# Mutating a nanobody against a Shewanella acetyltransferase-like protein

Target, an acetyltransferase-like protein from Shewanella: MLTESSCDLSPHPVLTLRVIQQNEKQTMTQETILHQADQQRFVLSIAGHDAVLEYQRQGDKVDFVRTFVPDPLRGQGVAGRLVRHGLEWAKSQQLAISASCWYVQKFL

Starting nanobody binder, numbered sequentially rather than by an antibody scheme: QVQLQESGGGSVQAGGSLTLSCAASGYTYSILTMGWFRQAPGKENEGVAAISTIIGRTTYADSVKGRFTISRDNAKDTVYLRMNSLKPEDTAIYYCASDEDLDDYGGSQRYWGQGTQVTVSS

All structures and binding effects reported here were computed, not measured.

## Trial 1: S52A

S52A, in the binder's CDR2, strengthened predicted binding. Serine had packed against target L108, whereas alanine only grazed F107 and L108. Removing a hydroxyl from these nonpolar surroundings may have helped. This variant became the working design.

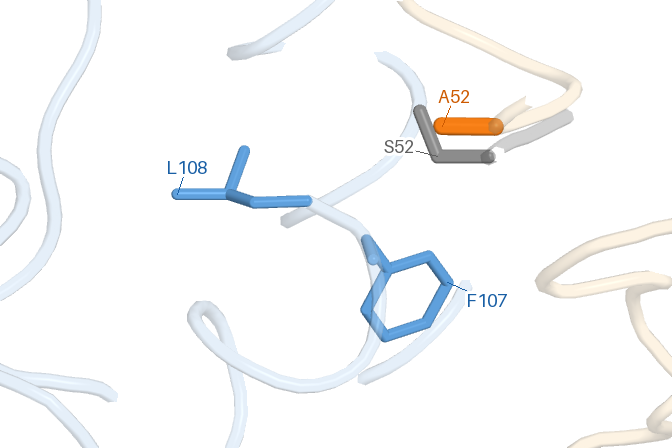
S52A near target F107 and L108, with the old side chain gray, the new one orange and target residues blue. These views use one predicted model apiece and draw its polar contacts as dashes; the text goes by what most predictions agree on, which may be fewer bonds.

## Trial 2: Q109A

Variant Q109A, in CDR3, showed a loss in computed affinity and was dropped. Neither residue touched the target consistently, so the contacts did not explain the loss.

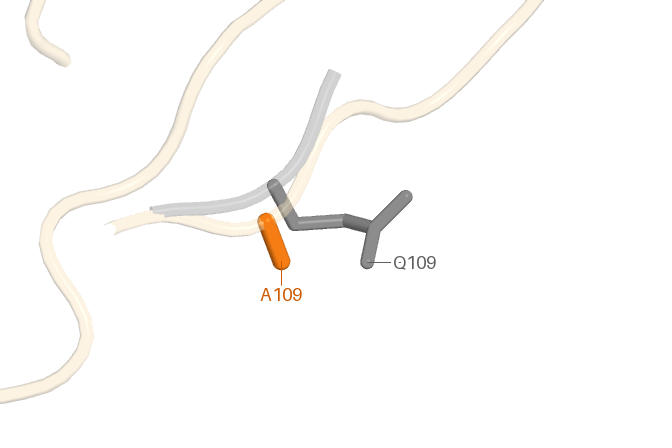
Q109A, with no target residue close enough to draw.

## Trial 3: Y29K and D101N

With Y29K in CDR1 and D101N in CDR3, the prediction was impaired binding. K29 gained a backbone hydrogen bond to target R84. N101 kept the aspartate's hydrogen bond to target Y103 but lost its salt bridge with K106 and its packing against F107. The missing charge was a plausible cause, though neither mutation was tested alone. Both were discarded.

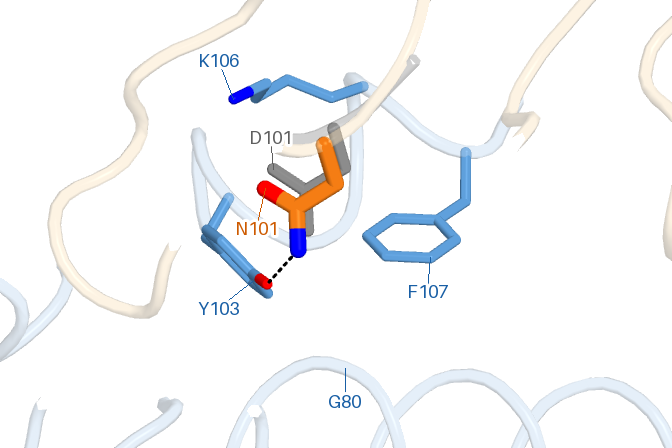
D101N with target G80, Y103, K106 and F107.

## Trial 4: D101N and D103E

The D101N/D103E form, with both mutations in CDR3, was expected to grip less tightly and was set aside. N101 hydrogen-bonded to target Y103 and K106, but a neutral amide could not replace the salt bridge. Binder position 103 made only glancing contacts before and after. Two losses sharing D101N suggested, without proving, that its charge mattered.

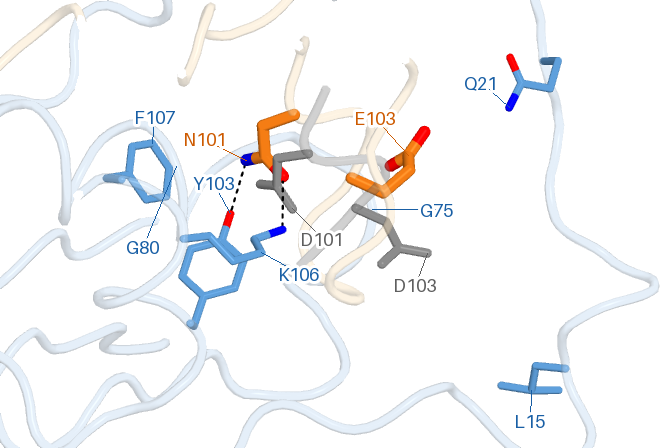
D101N and D103E amid target residues including G75, Y103, K106 and F107.

## Trial 5: I55E and D104E

Introducing I55E in CDR2 and D104E in CDR3 sharply lowered predicted affinity. I55 had packed against target L87 and L108, while D104 had brushed R74 and G75. The variant could not be placed reliably, leaving its contacts unknown. A charge beside two leucines was probably unwelcome, but D104E may also have contributed. Neither was kept.

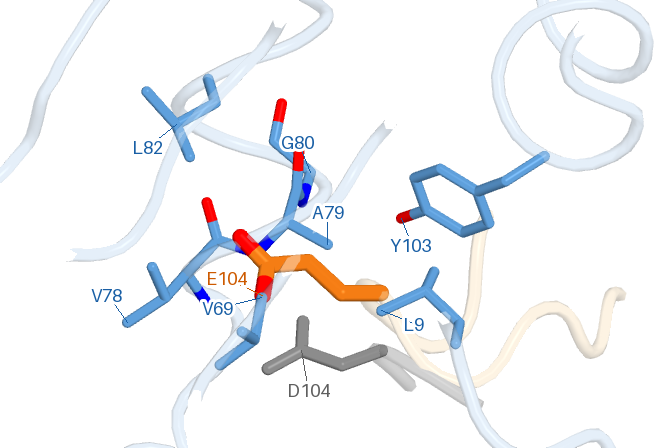
D104E overlaid on the earlier design's pose, near target residues including V69, V78 and A79.

## Trial 6: L32F

According to the model, L32F in CDR1 increased binding. Like leucine, phenylalanine packed against K106 and F107 on a target helix, and its broader ring probably covered them better. Binder I54 also gained packing with target F107, D101 with K106, and D104 with V69. L32F joined S52A in the working design.

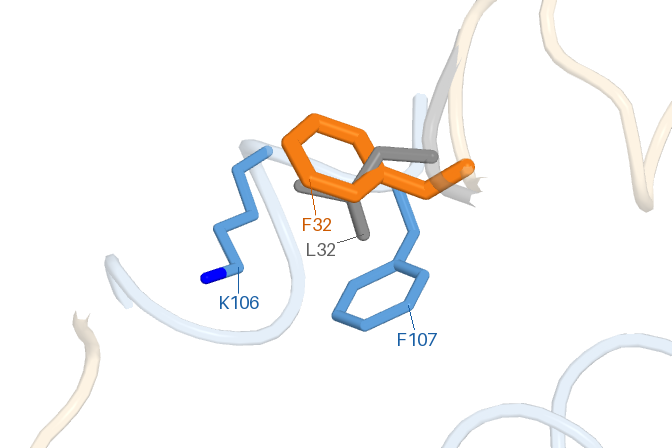
L32F beside target K106 and F107, with the old binder overlaid on the new pose.

## Trial 7: S108G

S108G, in CDR3, greatly weakened predicted binding and was rejected. Both residues only grazed target K106, yet the binder shifted, losing the packing of its I54 against F107 and its D101 against K106. Glycine's flexibility may have unsettled the loop.

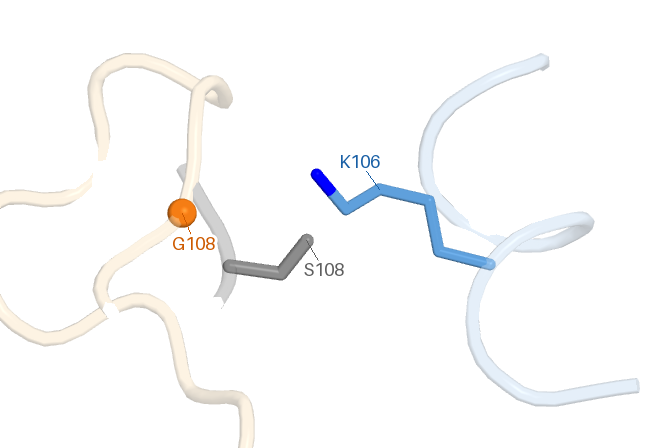
S108G next to target K106.

## Trial 8: I54Y

Variant I54Y, in CDR2, showed a large loss in computed affinity. Tyrosine still packed against target R84, L87 and F107, but the binder's backbone hydrogen bond to K91 disappeared. The bulkier ring may have pushed the backbone out of reach, and isoleucine stayed.

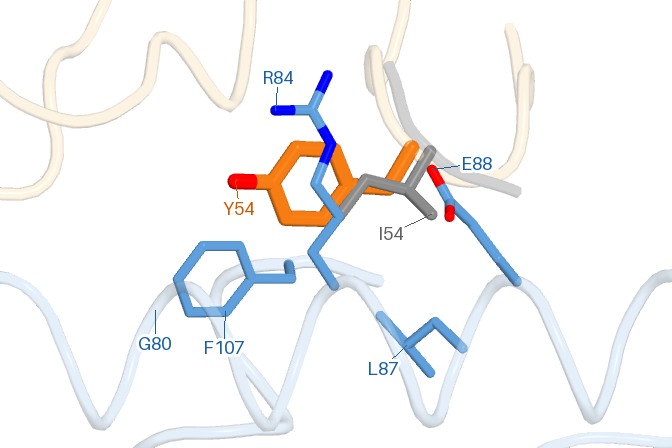
I54Y with target G80, R84, L87, E88 and F107.

## Trial 9: D104L

With D104L in CDR3, the prediction was severely impaired binding. In the working design, D104 nestled against target V69 and the loop around R74, hydrogen-bonding to the backbone of G75, Q76, V78 and A79. Leucine's side chain cannot form such bonds, which probably explained the loss. The pose shifted, leaving it against target L9 and Y103. Aspartate was retained.

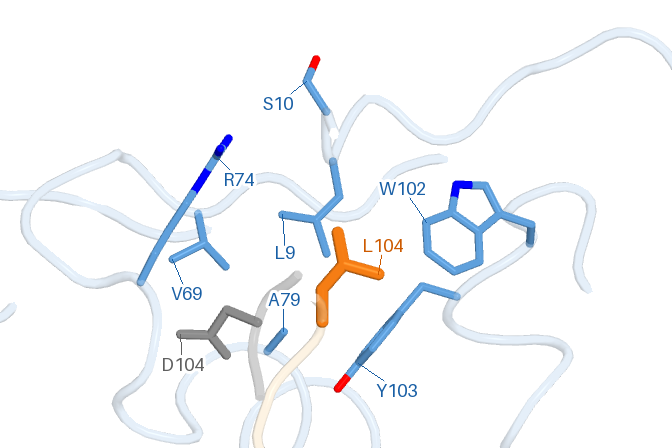
D104L among target residues including L9, V69, R74, A79 and Y103.

## Trial 10: T33S

The T33S form, altered in CDR1, was expected to grip far less tightly and was dropped. Threonine had only brushed target K106, and serine made no consistent contact. The binder moved, and its I54 and D101 both lost packing against target F107. Threonine's methyl group may have braced the neighboring interface residues.

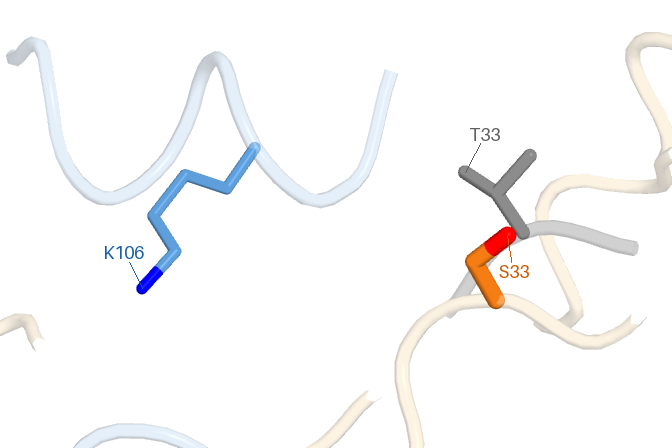
T33S near target K106.

## Trial 11: A52I

Introducing A52I in CDR2 sharply lowered predicted affinity. Isoleucine packed against target F107, which alanine had merely grazed, but binder D101 lost packing with K106 and D104 with A79. Together with S52A, this suggested a site suited to something both small and nonpolar. Alanine stayed.

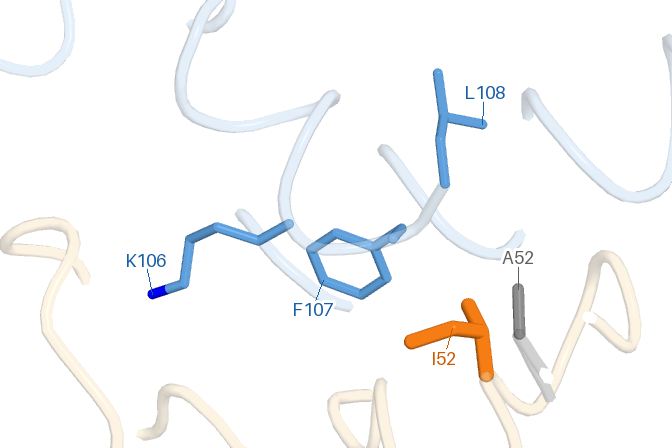
A52I with target K106, F107 and L108.

## Trial 12: I31W

According to the model, I31W in CDR1 greatly decreased binding, and it was discarded. Isoleucine had lightly touched target R84, whereas W31 formed a backbone hydrogen bond to it. That added contact could not account for the loss; perhaps the large ring fitted poorly within the loop.

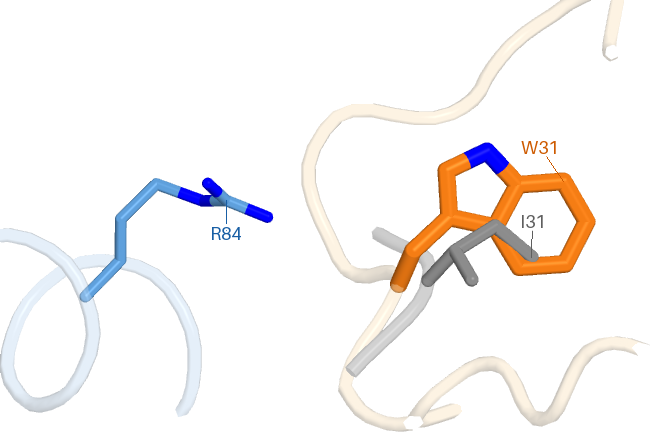
I31W beside target R84.

## Trial 13: F32D and I55Y

F32D in CDR1 and I55Y in CDR2 together greatly weakened predicted binding, leaving no trustworthy pose. F32 had packed against target K106 and F107, and I55 against L87 and L108. Aspartate may have sacrificed nonpolar coverage, or tyrosine may have crowded its site; the trial could not separate them. Neither was carried forward.

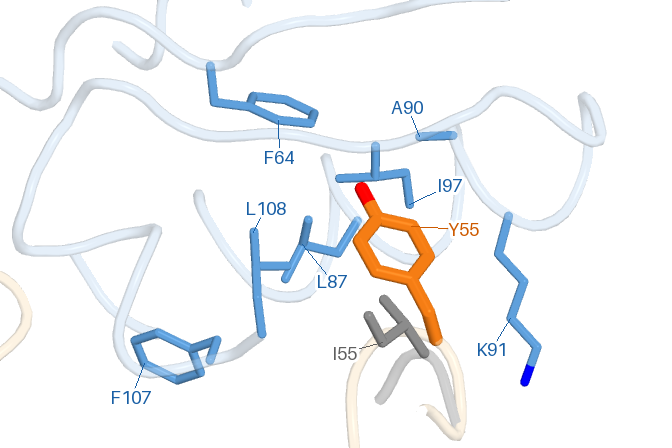
I55Y overlaid on the earlier design's pose, near target residues including L87, K91, I97 and L108.

## Trial 14: D101M

Variant D101M, in CDR3, showed a loss in computed affinity and was rejected. Methionine preserved packing against target Y103, K106 and F107, but gave up the hydrogen bond to Y103 and the salt bridge with K106. Binder D104 also lost several contacts. Packing alone apparently could not replace the carboxylate.

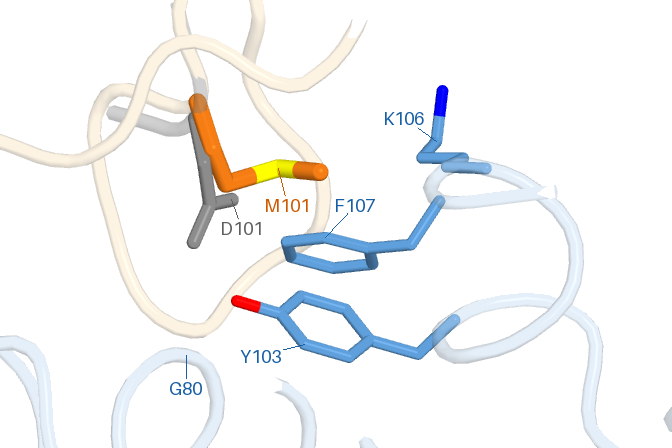
D101M with target G80, Y103, K106 and F107.

## Trial 15: D101G

With D101G, the prediction was severely impaired binding. Glycine offered only a backbone hydrogen bond to target Y103. The pose shifted, binder I54 and I55 lost packing, and target R84 paired with binder D77 but also approached the like-charged binder R72. Losing both charge and packing plausibly cost more than methionine had. D101 remained.

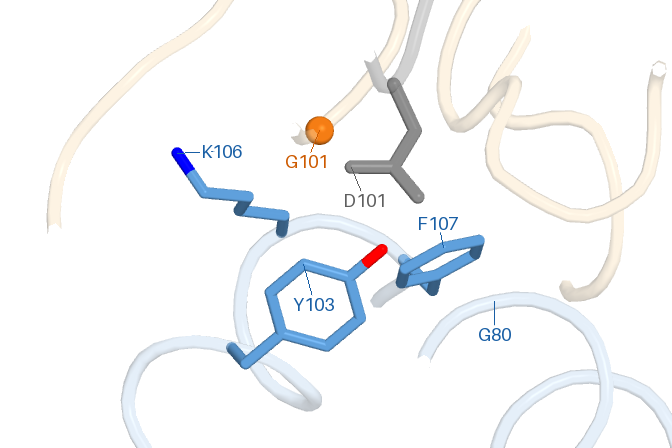
D101G with target G80, Y103, K106 and F107.

## Trial 16: I55L and S108T

The form carrying I55L in CDR2 and S108T in CDR3 was expected to grip more tightly. L55 kept contact with target L87 and exchanged L108 for K91 and I97. T108 hydrogen-bonded to target K106, which serine had only grazed. Binder Y27 gained packing and E100 a salt bridge, both with target K25, although I54 lost contact with F107 and D104 with A79. Both mutations were kept, but neither could be credited individually.

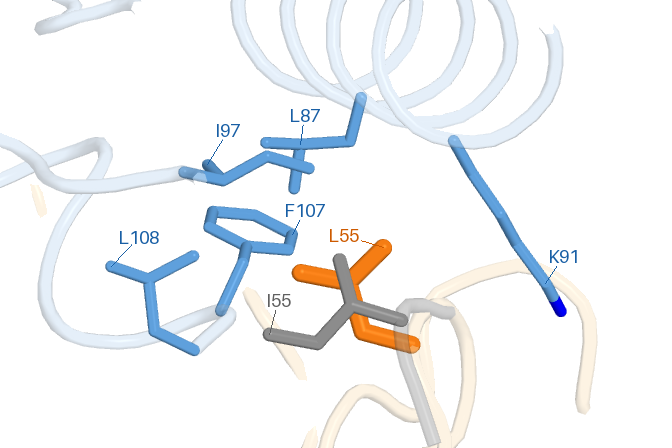
I55L with target L87, K91, I97, F107 and L108.

## What this target wants from a binder

The best design combined L32F, S52A, I55L and S108T. Its interface was modelled with confidence, and its predicted binding was far better than at the start.

Final sequence: QVQLQESGGGSVQAGGSLTLSCAASGYTYSIFTMGWFRQAPGKENEGVAAIATILGRTTYADSVKGRFTISRDNAKDTVYLRMNSLKPEDTAIYYCASDEDLDDYGGTQRYWGQGTQVTVSS

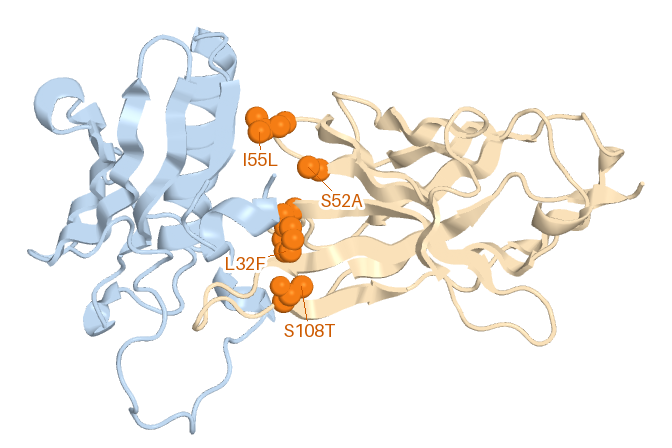
The final complex, with the target pale blue, the binder pale orange and the mutated side chains as orange spheres.

The predictions favored a binder that engaged target Y103, K106 and F107 with both packing and polar bonds. That meant an aromatic ring at binder position 32, a small nonpolar residue at 52 and aspartate at 101, whose salt bridge no tested replacement preserved. Threonine at 108 added a hydrogen bond to K106.

Along the target helix bearing R84, L87 and K91, the models favored branched aliphatic side chains, I54 and L55. Aspartate was preferred to leucine at binder position 104, although it was not among the final model's main contacts. Binder R57, E100 and Y105 also contributed contacts but were never mutated.

The predictions argued against extra bulk at binder positions 31, 52 and 54, glycine at 101 or 108, and trimming T33 or Q109, even though those two had little or no contact with the target.